A surface that mixes exposed hydrocarbon with hydroxyl groups and charges poses a double problem: a binder has to cover the nonpolar atoms while leaving the polar ones with water or a suitable partner. The site considered here, on a nuclear pore complex subunit from Microscillaceae (the sequence may represent a single domain), was of this kind. It was mostly helical, with methionine, leucine and tyrosine side chains set among serines, threonines, lysines and acidic residues.

Target sequence: MLDNIRIKATAKTPEVSFNYDKGELEIIGRSIPENSYQFYEQLLSWLDTYATAPKDKTTVVFKLEYFNTSSSMYILSILKKIEKIYNAGYATQVKWFYESEDEDMLQTGEDLRQVVKMPVEMIEIDENA

The starting design was a 75-residue minibinder that met the site with two helices.

Starting sequence: SLEEEIQEIIDMAEQIVKLGEVMLELLEITVRRAKEKGREVTPKELKEFFEEAIKILEDAIKDLEKKIEEVAASN

In silico complex, binder last:
């Protein structure tokens, strides 16, 4: 069976929680890994397996304070794997969180939303909560 | 089994192609964003983008080469 992924956040890498049984996938924090391939390859591989028998609904959360160019390539690759699940007829819900003042993060989420077919919900983070 | 190992090699190669496709889409986004701001992407911006893209592809190819060598050494 597909094992869950749980990676604790560091100063340079996000927290990751990929839960098969619930169909809940989360990437939270900062992403400036020294070796982005080794960090993200495990997530891409997991998603390939998950896509062979996905849950009826998959919820994906991106709550990123910052990510570098290499991470953006992997983030879009993750979105493309979710898009494959969506195209196969399974429900998907992608949530892109951004801080109110972070125009760049909002714009990035909107740009990524334009190149995928599944809905991507833009969610503003209350900066004083 | 050898069949499973060969399939893994194929999957790794396919992932490399998919990463390249993603990189092209991100470049298209970058170009579109610059045009919306009334400017062109500079040669320096392109160089930095492709340096990161090449590093990612090189790492993936290195792992593929290592896997191929392992399979060949076992057979």

Structures and outcomes alike were computed by a predictive model, and none was measured in an assay.

In the starting complex, binder L19, V22, M23 and L26 on helix 1 and F49, A53 and I56 on helix 2 covered the target helix around M73. Binder E25 and R33 formed salt bridges with target K80 and D111, respectively, while binder D59, A60 and D63 lay against target Y37.

## Variant 1

Against the target, the Q15M+A53R form was predicted to perform far worse than the starting design. On helix 1, binder Q15 had hydrogen-bonded to target K81, whereas methionine lay against target Y37, E41 and L44. On helix 2, arginine kept the contact of binder A53 with target M73 and also reached T69. Nearby packing shifted, with binder M23 leaving target M73 and binder L26 leaving target S72. The lost hydrogen bond or a bulky charge beside the target methionine may have been responsible, but the two were not separated. Neither replacement was kept.

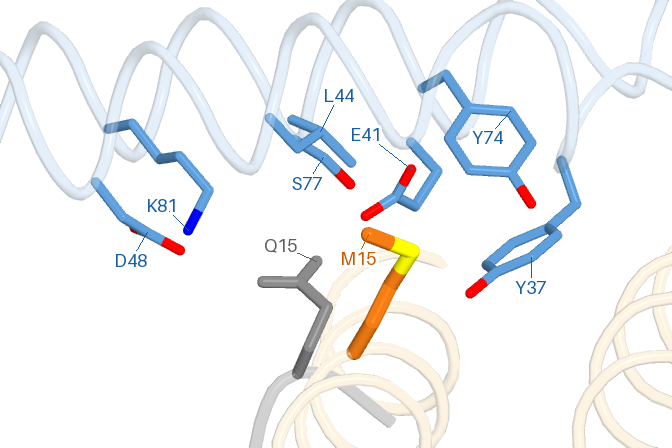
Binder Q15M is shown near target Y37, E41, L44 and K81, with the old side chain in gray, the new one in orange and target residues in blue. Here and below, any dashes link polar atoms that lie close in one sampled model; the text goes by what most predictions agree on, which may be fewer bonds.

## Variant 2

Computed scoring of P43L placed it about level with the starting design. Neither proline nor leucine at this helix 2 position made a lasting contact with the target, which probably explained the indifference. The starting design remained the best so far.

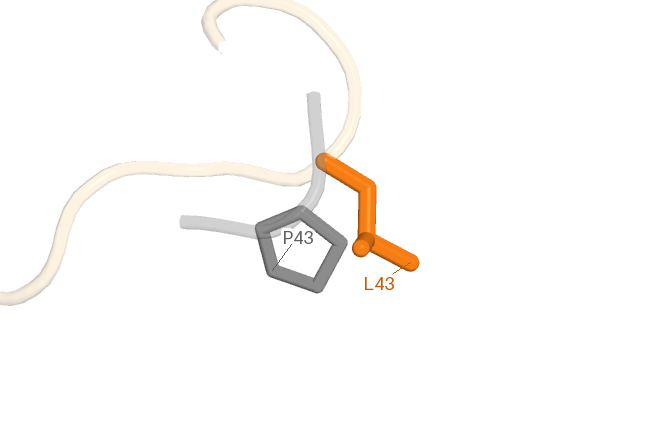
Binder P43L is shown, with no target residue near enough to be drawn.

## Variant 3

With the starting design as the baseline, K18M+D59E raised predicted affinity for the target. Binder K18, on helix 1, had held its positive charge near target K81 and K84. The neutral methionine instead rested against target S77 and K81. On helix 2, binder E59 touched target Y37 as the aspartate had, although binder A60 lost contact with that ring. Relief of repulsion, together with packing against the hydrocarbon part of a lysine, was a plausible cause, but a contribution from D59E could not be excluded. Both replacements were carried forward.

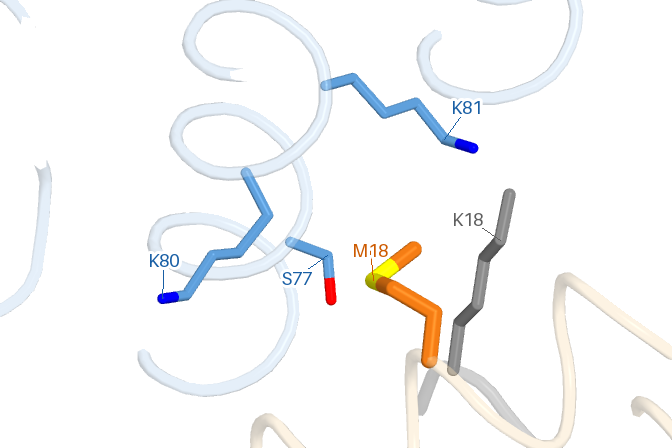
Binder K18M is shown beside target S77, K80 and K81.

## Variant 4

The R32K+E52F+I56F+E59D form performed far worse in the predictions than the best design so far. Lysine at binder position 32 preserved a hydrogen bond to target Q114 but lacked the arginine's salt bridge to D111. Binder E52 had only grazed the target, whereas F52 pressed on target T69, S70 and M73. One turn along helix 2, F56 retained target M73 and Y74 but lost S70. Binder D59 still met target Y37, and binder M18 parted from target K81. Two neighbouring aromatic rings may have crowded the target helix, although no replacement was tested alone. The set was discarded.

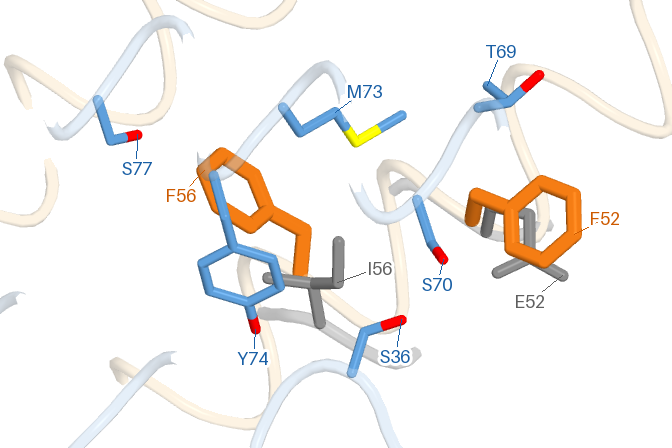
Binder E52F+I56F is shown with target T69, S70, M73 and Y74.

## Variant 5

Modelling of V22R+F49L+I56R+D63P against the target placed it far below the best design so far. Previously, binder V22, F49 and I56 had all touched target M73, and binder D63 had hydrogen-bonded to target Y37. The variant could not be positioned reliably on the target, so its contacts were unknown. On general grounds, two arginines would be costly to bury in a nonpolar patch, and proline could disrupt helix 2. None of the replacements was retained.

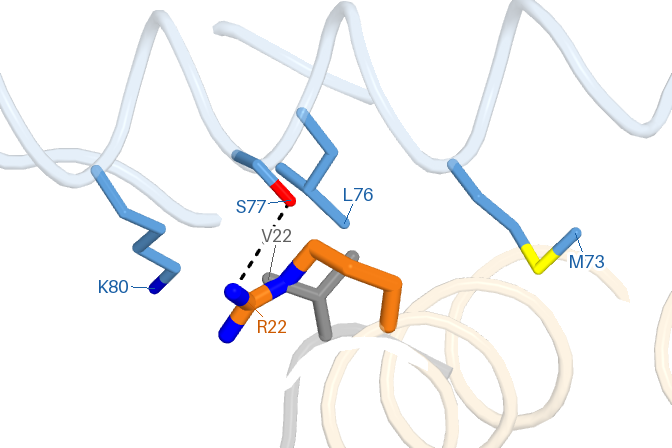
Binder V22R is shown with target M73, L76, S77 and K80.

## Variant 6

Relative to the best design so far, A72K kept predicted affinity near baseline. The position lay toward the end of binder helix 2, where neither alanine nor lysine engaged the target consistently. Binder M18 lost its contact with target K81 at no evident cost. The replacement was not adopted.

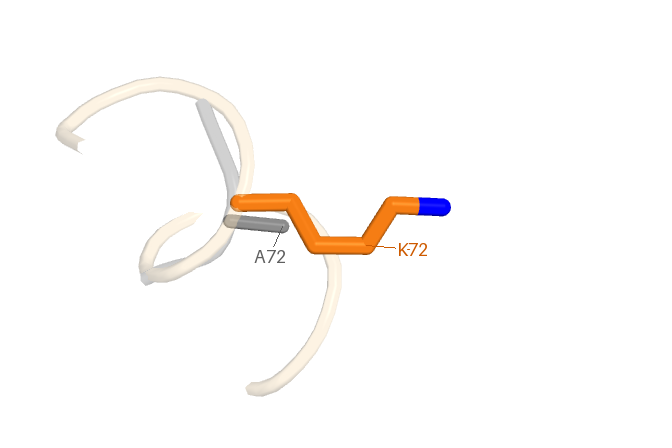
Binder A72K is shown, with the target too distant to appear.

## Variant 7

Against the target, the V22I+E25M+R32Q+F49L form was predicted to fare far worse than the best design so far. Binder I22 kept the valine's contacts and extended to target K80. Binder M25 lay against target L76 and K80 but could not reproduce the glutamate's salt bridge to that lysine. Binder Q32 gave up the links to target D111 and Q114, and binder L49 merely brushed target T69 where phenylalanine had covered M73. Packing by binder M23 and L26 also diminished. Loss of charge pairing and a looser nonpolar centre could both have contributed. The variant was set aside.

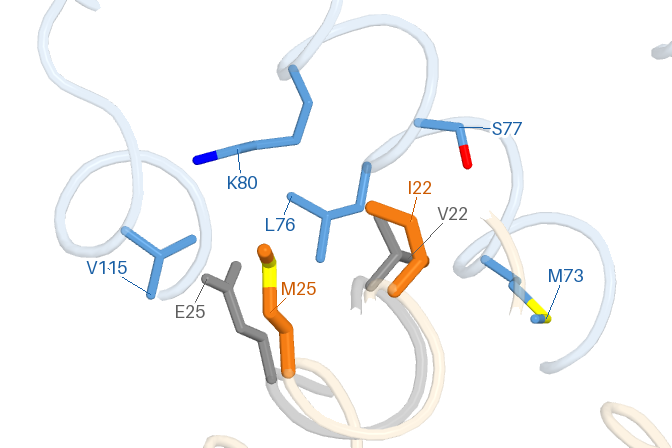
Binder V22I+E25M is shown with target M73, L76, S77, K80 and V115.

## Variant 8

Computed scoring of I56V placed it above the best design so far. Valine, one methylene smaller than isoleucine, reached the same target residues from helix 2: S70, M73 and Y74. The contacts changed elsewhere. Binder F49 moved from target M73 to T69, binder E52 also met target T69, and binder M18 gained target K80, while binder V22 lost target S77. Because this replacement was made alone, the gain could be assigned to it, and a likely reading was that the smaller side chain let the helices settle more favourably. I56V was carried forward.

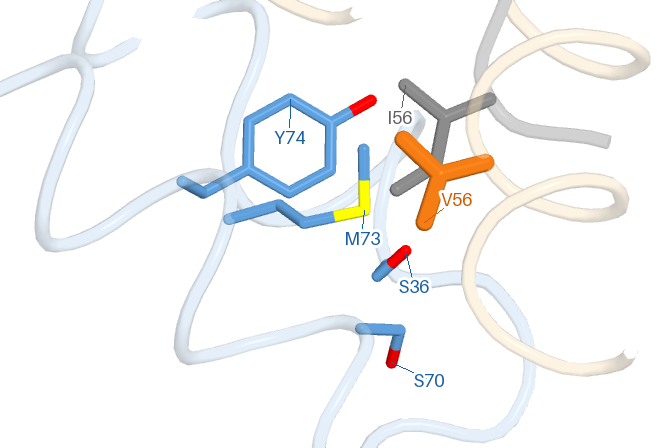
Binder I56V is shown with target S36, S70, M73 and Y74.

## Variant 9

With the best design so far as the baseline, V22F sharply lowered predicted affinity. Binder V22 had sat against target M73 and L76, whereas the phenylalanine left M73 and lay over L76, S77 and K80. Along helix 1, binder Q15 lost its hydrogen bond to target K81, and binder M18 lost target S77 and K80. New hydrogen bonds from binder E52 and E59 to target T69 and S36 did not compensate. The ring was probably too large for this position and disturbed its neighbours. Valine was retained.

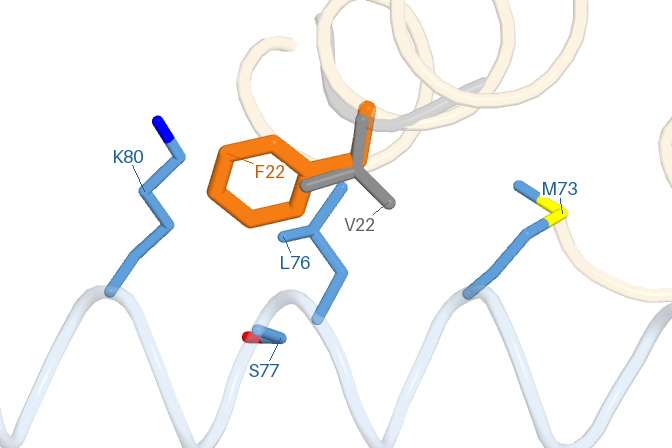
Binder V22F is shown with target M73, L76, S77 and K80.

## Variant 10

The A60E+D63G form was modelled as roughly on a par with the best design so far. On helix 2, binder E60 kept the alanine's contact with target Y37 and added packing and a hydrogen bond to Y74. Glycine at binder position 63 surrendered the aspartate's hydrogen bond to target Y37 and scarcely reached the ring. Binder L19 also gained target M73. A gain and a loss may have cancelled, or both may have been minor. The pair was not kept.

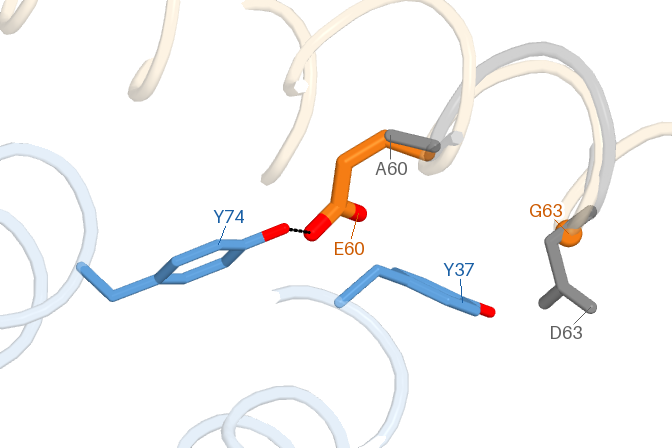
Binder A60E+D63G is shown with target Y37 and Y74.

## Variant 11

Modelling of D11N+Q15N+R32K+D63E placed it above the best design so far. Binder position 11 had no persistent target contact in either form. Binder N15 preserved the hydrogen bond to target K81 but no longer touched L44, and binder K32 preserved the one to target Q114. Binder E63 lay against target Y37 without the earlier hydrogen bond. Elsewhere, binder L19 gained target M73, and binder E59 exchanged its contact with target Y37 for a hydrogen bond to S36. These modest shifts did not clearly explain the improvement or single out one replacement. All four were carried forward.

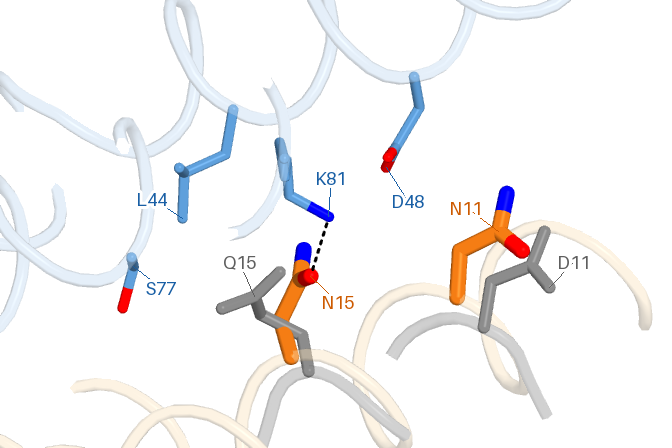
Binder D11N+Q15N is shown with target L44, D48, S77 and K81.

## Variant 12

Compared with the best design so far, E3K+V31R left predicted affinity essentially at baseline. Both helix 1 positions lacked stable contact with the target before and after, so the added positive charge presumably faced solvent. Neither replacement was adopted.

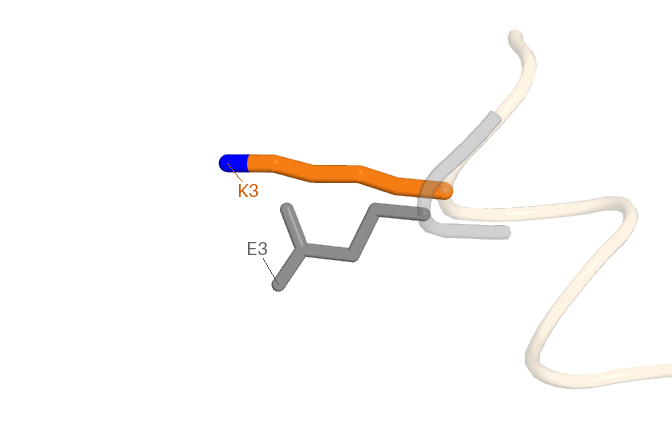
Binder E3K is shown, with no target residue in drawing range.

## Variant 13

Against the target, the M23Q+F50L form was predicted to perform about as well as the best design so far. Binder M23, on helix 1, had only skimmed target M73, and glutamine made fuller contact with it. Binder position 50 remained outside the interface. Binder F49 gained target M73 and binder E52 gained target S70, so additional contacts did not in themselves make a better design. The pair was not carried forward.

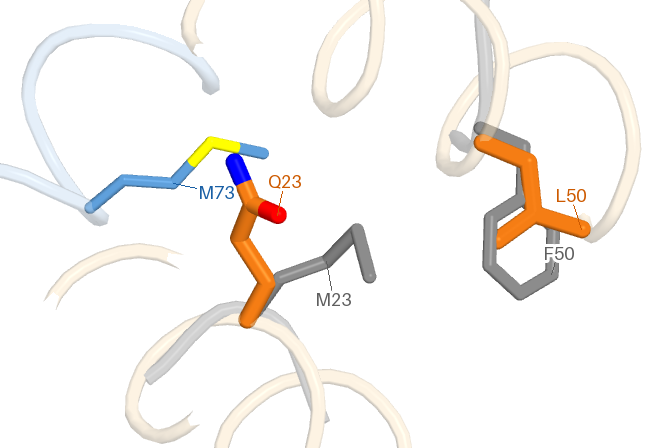
Binder M23Q+F50L is shown with target M73.

## Variant 14

Computed scoring of M23F+L26Q+K32V+E59Q placed it below the best design so far. Binder F23 pressed on target M73. Binder Q26 kept the leucine's contacts with target S72, M73 and L76 and added hydrogen bonds to the side chain and backbone of S72. Binder V32 lost the hydrogen bond to target Q114, binder Q59 traded its bond to target S36 for contact with Y37, and binder F49 left target T69. Burying an amide at position 26 may have cost more in desolvation than its bonds repaid, though the lost peripheral bonds offered another explanation. The set was rejected.

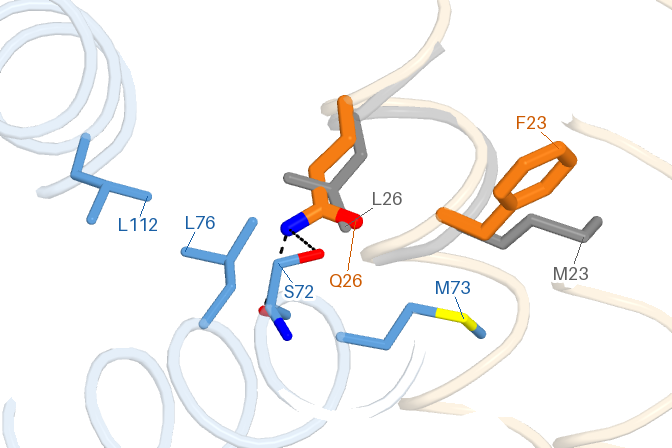
Binder M23F+L26Q is shown with target S72, M73, L76 and L112.

## Variant 15

With the best design so far as the baseline, M18F lowered predicted affinity. The ring retained the methionine's contacts with target S77 and K81 and added K80, and binder V22, E25 and E59 also gained contacts. However, binder N15 lost its hydrogen bond to target K81, and binder L19 came away from target M73. A rigid ring appeared to suit this part of helix 1 less well than flexible methionine, which was retained.

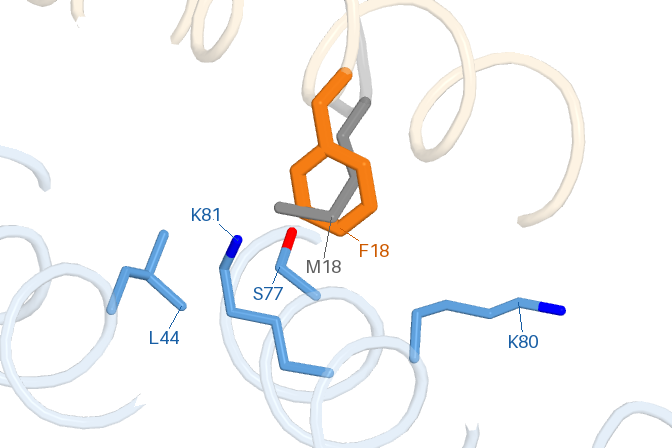
Binder M18F is shown with target L44, S77, K80 and K81.

## Variant 16

The E3K+M23Q form performed on a par with the best design so far in the predictions. Binder position 3 again stayed clear of the target, while binder Q23 lay more fully against target M73 than methionine had, and binder F49 also reached that residue. This agreed with the earlier neutral variants containing either replacement. Neither was kept.

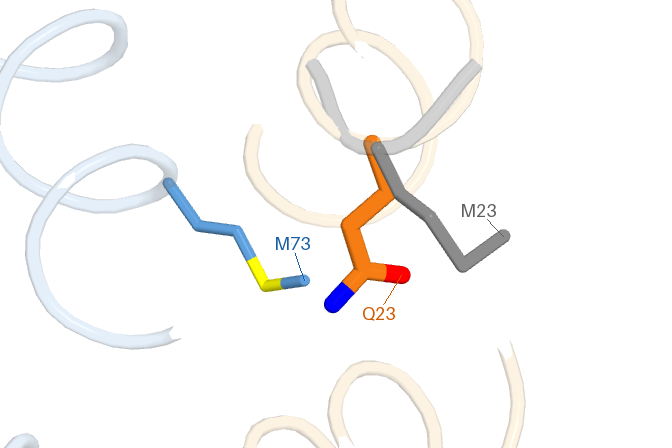
Binder M23Q is shown with target M73.

## Overall best design

Variant 11 was the overall best. It differed from the start by D11N+Q15N+K18M+R32K+I56V+D59E+D63E, was predicted to bind far better, and had a confidently modelled interface.

Final sequence: SLEEEIQEIINMAENIVMLGEVMLELLEITVKRAKEKGREVTPKELKEFFEEAIKVLEEAIKELEKKIEEVAASN

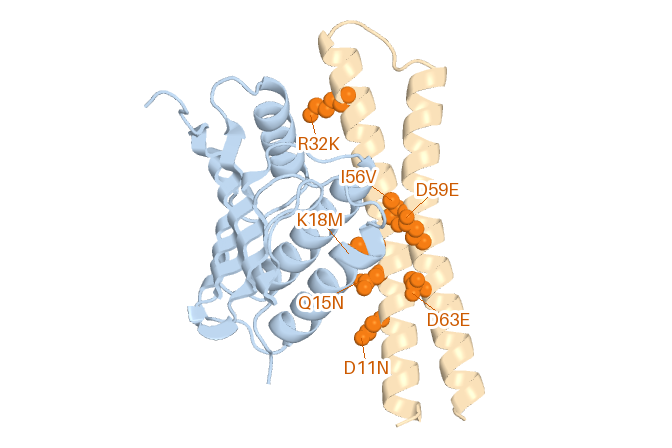
The whole final complex is shown with the target in pale blue, the binder in pale orange and the side chains that differ from the start as orange spheres.

## What the predictions favoured

The predictions favoured a compact nonpolar centre, with binder L19, V22, L26, A53 and V56 surrounding target M73 and extending to Y74 and L76, and binder F49 beside target T69. Single replacements gave the clearest guidance on size: valine was preferred to isoleucine at binder position 56 and strongly to phenylalanine at 22. At binder position 18, next to the target lysines, neutral and flexible methionine was preferred to phenylalanine and, in a paired replacement, to lysine.

Around this centre, the favoured design matched the target's polar groups. Binder E25 paired with target K80 and binder R33 with target D111, while binder N15, K32, E52 and E59 hydrogen-bonded to target K81, Q114, T69 and S36, respectively. Binder I29 rested on target D111 and V115, and binder A60 and E63 on target Y37. Binder position 23 tolerated glutamine, and variants confined to positions outside the interface made little difference.

The predictions argued most directly against phenylalanine at binder positions 18 and 22. With less certainty, because the replacements came in groups, they also disfavoured arginine at 22, 53 or 56, aromatic rings at 52 and 56, glutamine at 26, proline within helix 2, and nonpolar side chains in place of the polar partners at 15, 25 and 32.